Student: The target is the bacterial lactose/cellobiose-specific IIB subunit of the PTS system.

Target sequence: MIKILLACNAGMSTSLLVNKMKKVAAEHKLEADIKAVPEIQAPSHFNDINILLLGPQIKFLENKMIELADGRFPVVTINTQKYGMMDGLGVLKDAILAIKEFKKANAQ

Starting minibinder: MSELEKLKKEFKKLKKEINKASEGERRKVFYKLLRYMKKVYKEFDKNGASEEWGEFLDEAFDVYAEFGVKVYGKDEANKVIKKVFNQ

This is the structural model for those sequences.
């Protein structure tokens, strides 16, 4: 079970992207728990996730979120065009790659 | 005038066009909005990382997503967006 947290706003664009990601995960039989929360609520989930995705709108918070994550998981800002295109597959592929790279870096 | 201020002025005009668009005009206005959004993404990637840029981008994303769904429905709007961005 891969636990993906998206920190962004709670608007229409975030809902559309999350729904596309859930559809793509189901289509590929990927066991993923995908949640979106406002950025202020994100830290309360940091003990129970594999990756934090930031909406491009809050890219200015990336360094702060990396500090708060304290090395527990990767923090990745979603590519602006993929977010705007609702590219659920592209976003999921980027997230899975980041998790793999994070595990490889920490296995040694 | 900053790039962001220019984009905000253009966006205000587009929002008025969205609100005034008849059913027959909505597809044309949505394509205009999508071309505008491509410009926004380009400028954001060059200059964005401030809270002000993020706030603007947040509003712009929601407006274009809501209007796209209004014009085409959820699934078809996504398809049109991909088509425009691949041109």
């Amino acid at each position: 079970m891969i636990k993906i947290l998206l920190a962004c706003n709670a608007g229409m664009s975030t809902s559309l992207l999350v729904n596309k990601m859930k559809k793509v995960a189901a289509e590929h039989k990927l066991e993923a728990d995908i949640k979106a929360v406002p950025e202020i609520q994100a830290p309360s989930h940091f003990n129970d996730i594999n990756i934090l995705l930031l909406g491009p709108q809050i890219k200015f918070l990336e360094n702060k979120m990396i500090e708060l994550a304290d090395g527990r998981f990767p923090v990745v800002t979603i590519n602006t065009q993929k977010y705007g295109m609702m590219d659920g597959l592209g976003v999921l592929k980027d997230a899975i790659l980041a998790i793999k790279e994070f595990k490889k870096a920490n296995a040694q | 005038m900053s790039e962001l201020e220019k984009l905000k002025k253009e966006f205000k005009k587009l929002k008025k066009e969205i609100n005034k668009a008849s059913e027959g005009e909505r597809r044309k206005v949505f394509y205009k909005l999508l071309r505008y959004m491509k410009k926004v993404y380009k400028e954001f990637d060059k200059n964005g990382a401030s809270e002000e840029w993020g706030e603007f981008l947040d509003e712009a994303f929601d407006v274009y997503a809501e209007f796209g769904v209004k014009v085409y429905g959820k699934d078809e709007a996504n398809k049109v967006i991909k088509k425009v961005f691949n041109q």

Tutor: Every structure and outcome here is a model's prediction, not an experimental measurement.

Student: The binder's Tyr41, in helix 2, rests against the target's Thr80 and Gly84. What does Tyr41Met do?

Tutor: The mutant is predicted to bind far more tightly and becomes the best design so far. Met41 touches Thr80 and Gln81. A flexible chain probably fits against this target helix better than a bulky ring.

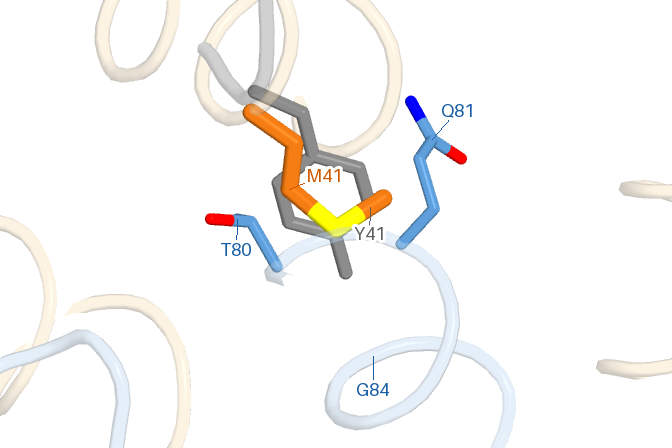
Tyr41Met beside target Thr80, Gln81 and Gly84, with the old side chain gray, the new one orange and target residues blue. Dashes in these pictures mark polar contacts in a single prediction; the description keeps to bonds found in a majority of the models.

Student: In helix 3, Leu57 contacts the target's loop residues Pro56 and Gln57. What about Leu57Thr?

Tutor: Predicted affinity is lower, so leucine stays. Threonine only grazes Gln57, and its polar hydroxyl may be poorly suited to a spot that held hydrocarbon.

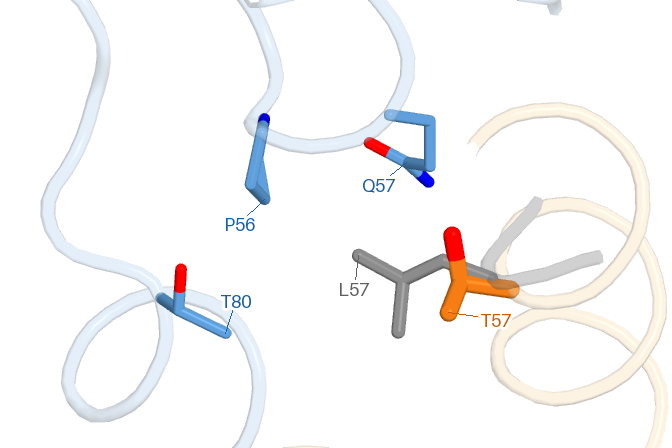
Leu57Thr near target Pro56, Gln57 and Thr80.

Student: And Phe61Thr? The ring lies against target Gln57, Tyr83 and Gly84.

Tutor: This mutant is predicted to bind more weakly and is set aside. Of those partners, threonine keeps only Tyr83, presumably being too small to span the patch.

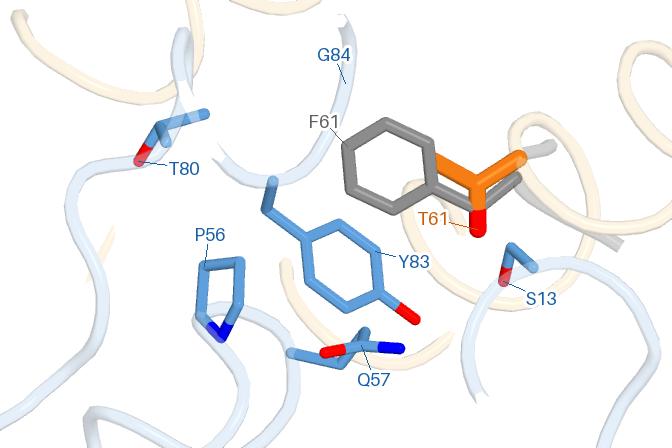
Phe61Thr with target residues including Gln57, Tyr83 and Gly84.

Student: Glu51 touches target Phe60. How does Glu51Arg fare?

Tutor: It is more likely to bind, by the model, and is carried forward. Arg51 also touches Phe60, so the contacts alone don't explain the gain. Arginine's positive charge may suit an aromatic ring better than glutamate's negative one.

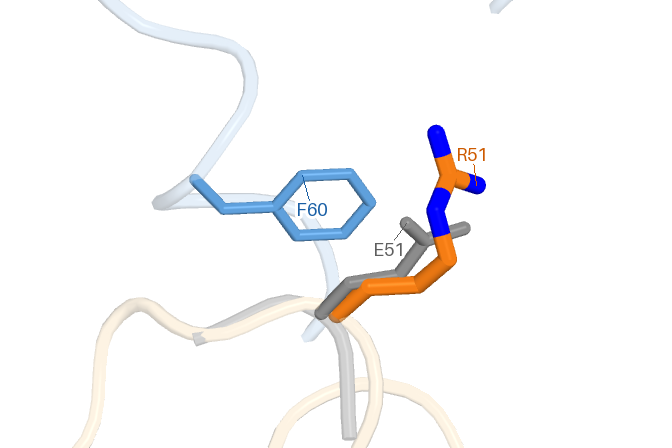
Glu51Arg beside target Phe60.

Student: In helix 4, Asn78 now sits against target Lys20. What happens with Asn78Ile?

Tutor: Predicted affinity is higher, making this the best design so far. Ile78 meets target Met86, and pairing two nonpolar side chains plausibly helps by shielding both from water.

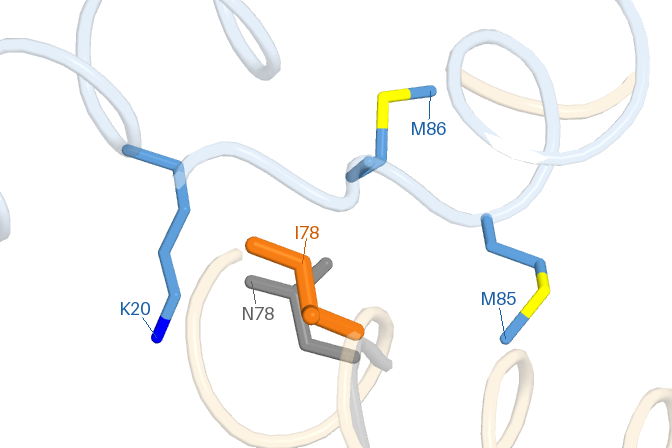
Asn78Ile near target Lys20, Met85 and Met86.

Student: What about Leu57Val, where leucine contacts target Pro56 and Gln57?

Tutor: Predicted affinity is about the same, and Leu57 remains. Valine keeps Gln57 but loses Pro56, so that contact seems dispensable. Since valine resembles threonine in shape, polarity is the likelier cause of threonine's setback.

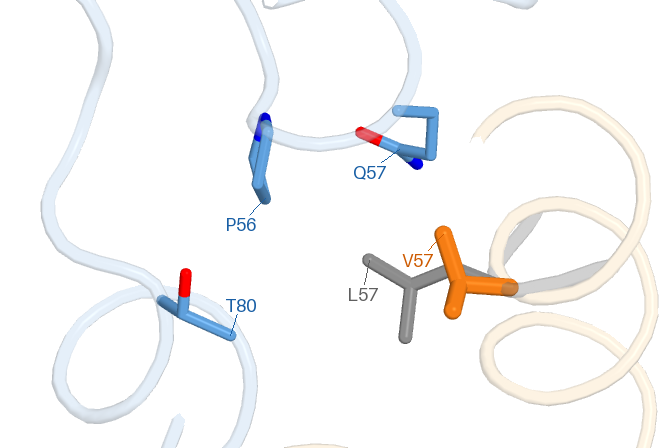
Leu57Val near target Pro56, Gln57 and Thr80.

Student: Glu66 lies against target Met12. What does Glu66Met do?

Tutor: The mutant is about as likely to bind, by the model, so glutamate stays. Met66 still touches Met12, while the binder's Asp62 loses its hydrogen bonds to target Ser13. That loss might offset any nonpolar gain.

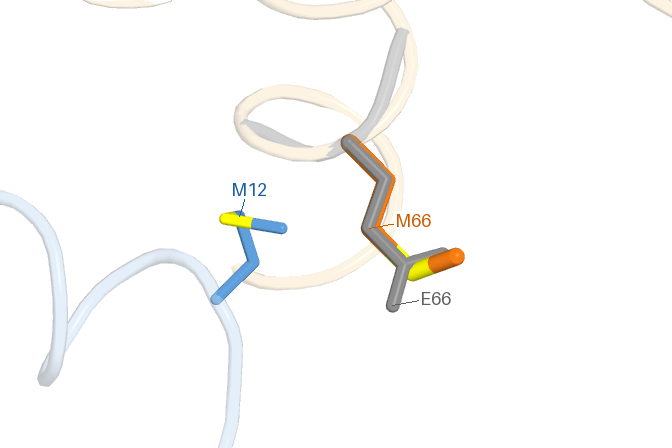
Glu66Met beside target Met12.

Student: Met41 touches target Thr80 and Gln81. What if Met41Tyr puts the ring back?

Tutor: Predicted affinity is far lower, and methionine is retained. Tyrosine adds target Gly84, and the binder's Phe44, Phe61 and Phe85 gain contacts too. More contact evidently need not mean a better fit; the ring may crowd this spot.

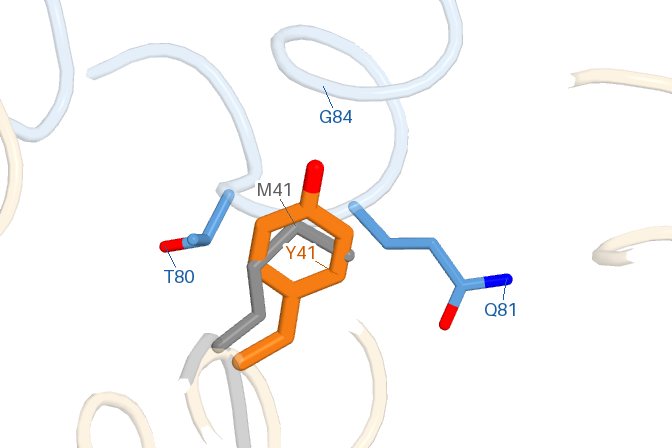
Met41Tyr beside target Thr80, Gln81 and Gly84.

Student: Asp75 just brushes target Lys23. And Asp75Thr?

Tutor: There is little change in predicted affinity, so Asp75 stays. Threonine makes no lasting contact with the target, suggesting a peripheral position.

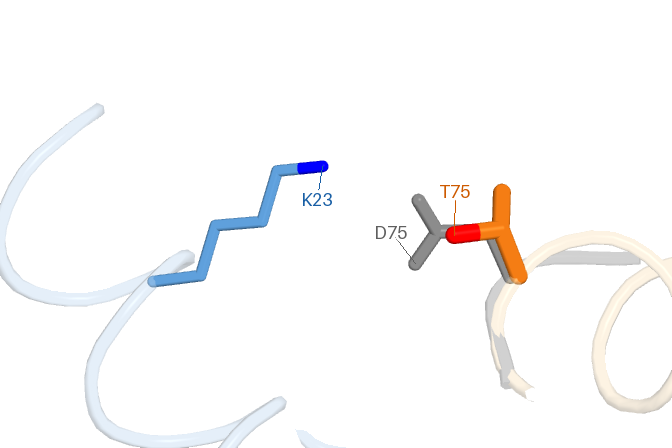
Asp75Thr near target Lys23.

Student: How about Asn86Leu? The binder's Asn86 lightly touches target Met85.

Tutor: It is predicted to bind about as tightly and isn't adopted. Leucine settles against Met85, but so near the binder's end, the contact may be too exposed or mobile to matter.

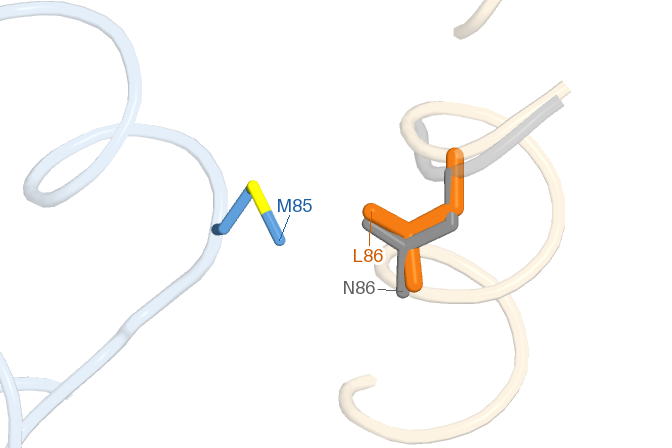
Asn86Leu beside target Met85.

Student: Back to Leu57, against target Pro56 and Gln57. What does Leu57Tyr give?

Tutor: A mutant predicted to bind far more weakly, so leucine stays. Tyrosine keeps both partners, reaches target Thr80 and hydrogen-bonds to its backbone, but the binder's Phe61 loses Gln57. The large ring probably disturbs the neighboring packing.

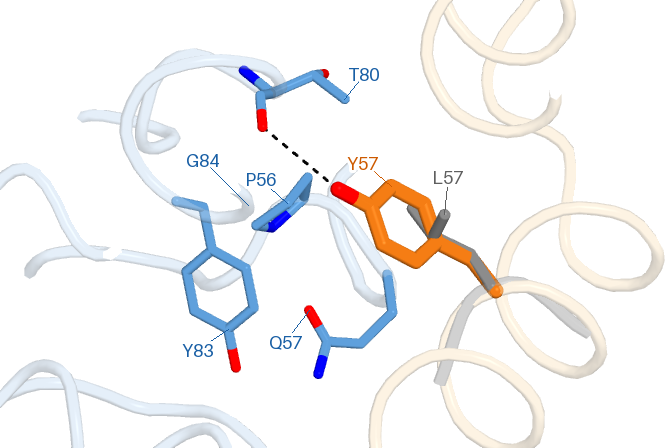
Leu57Tyr with target residues including Pro56, Gln57 and Thr80.

Student: Phe44, in helix 2, rests on target Pro56. What about Phe44Trp?

Tutor: By the model, it is less likely to bind, and Phe44 remains. Tryptophan touches target Pro56, Lys59 and Thr80, but the hydrogen bond from the binder's Asp45 to Thr80 disappears. The extra bulk may push that pair apart.

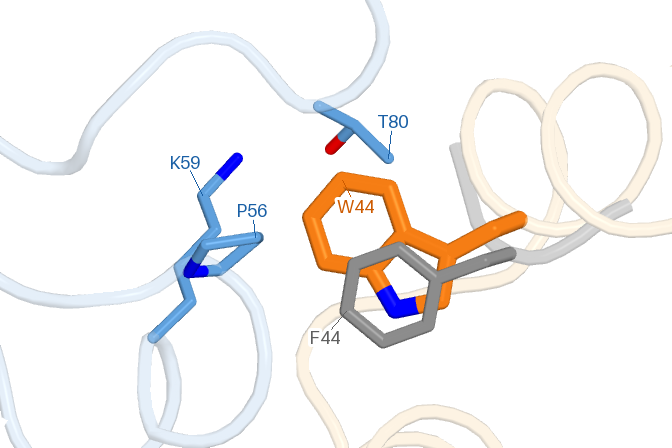
Phe44Trp near target Pro56, Lys59 and Thr80.

Student: Gly54, in helix 3, scarcely reaches target Gln57. How does Gly54Thr do?

Tutor: Predicted affinity is lower, so glycine is kept. Threonine presses against Gln57 and hydrogen-bonds to its backbone, while Leu57 loses its packing with target Pro56, and Asp58 with target Asn9. There may be too little room for the added side chain.

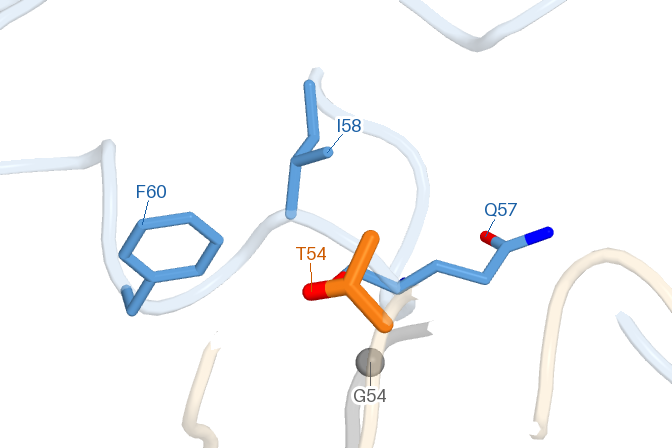
Gly54Thr near target Gln57, Ile58 and Phe60.

Student: Tyr64, also in helix 3, lies against target Gly84 and hydrogen-bonds to its backbone. What happens with Tyr64Gln?

Tutor: It is predicted to bind more tightly and becomes the best design so far. Glutamine keeps the hydrogen bond without the ring's packing. The binder's Phe61 gains target Thr80, and the Phe85 backbone hydrogen-bonds to target Gln81, though Val69 loses target Leu16. A slimmer side chain may let its neighbors settle better.

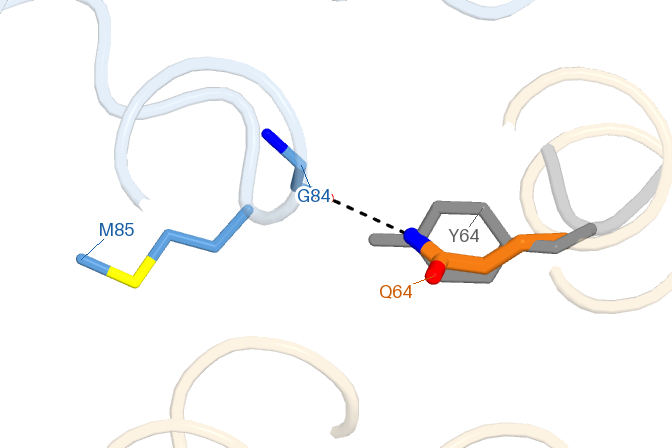
Tyr64Gln beside target Gly84 and Met85.

Student: The binder's Asn86 now grazes target Gln81 and Met85. And Asn86Ile?

Tutor: Predicted affinity hardly moves, so asparagine stays. Isoleucine only skims Met85. As with leucine, a nonpolar group seems to add little here.

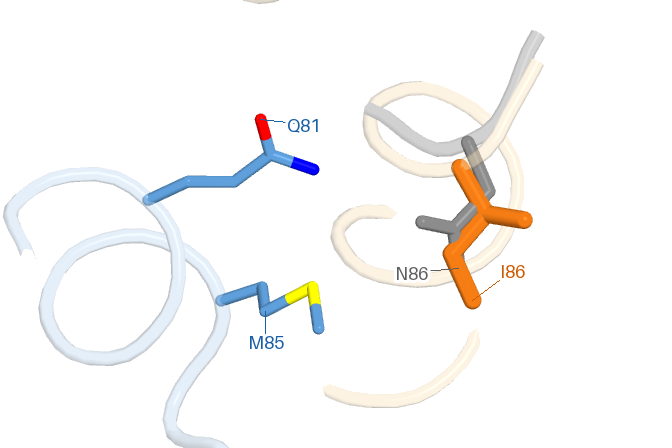
Asn86Ile near target Gln81 and Met85.

Student: Asp58 touches and hydrogen-bonds to target Asn9 and Gln57. What does Asp58Ser do?

Tutor: The model finds it about equally likely to bind, and Asp58 remains. Serine touches Gln57 but makes neither hydrogen bond. Those bonds may only just repay the cost of stripping water from aspartate.

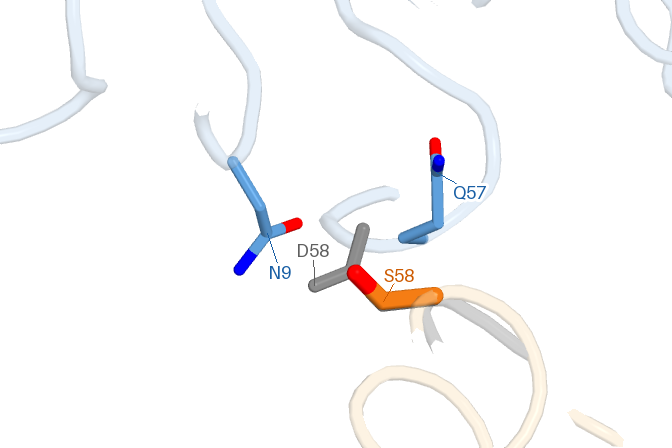
Asp58Ser beside target Asn9 and Gln57.

Student: Which design is best overall?

Tutor: Tyr41Met + Glu51Arg + Tyr64Gln + Asn78Ile, which is predicted to bind far more tightly than the start, with a confidently modelled interface.

Its sequence: MSELEKLKKEFKKLKKEINKASEGERRKVFYKLLRYMKKVMKEFDKNGASREWGEFLDEAFDVQAEFGVKVYGKDEAIKVIKKVFNQ

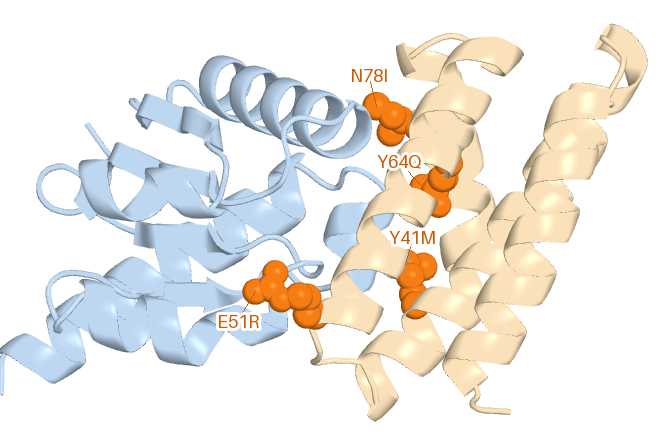
The final complex, with the target pale blue, the binder pale orange and the side chains that differ from the start as orange spheres.

Student: So what does this target want from a binder?

Tutor: The predictions favor nonpolar side chains of the right size: flexible Met41 against target Thr80 and Gln81, Phe44 on target Pro56, leucine or valine at 57 beside target Gln57, the Phe61 ring across target Gln57, Tyr83 and Gly84, and Ile78 by target Met86. Around these, they favor Arg51 at target Phe60 and Gln64 bonding to the backbone of target Gly84. Binder positions 58, 66, 75 and 86 tolerate the mutations tried.

They disfavor tyrosine at 41 or 57, tryptophan at 44, and threonine at 54, 57 or 61. Several of those add contacts and still lower predicted affinity, so a side chain is best judged by how it fits among its neighbors.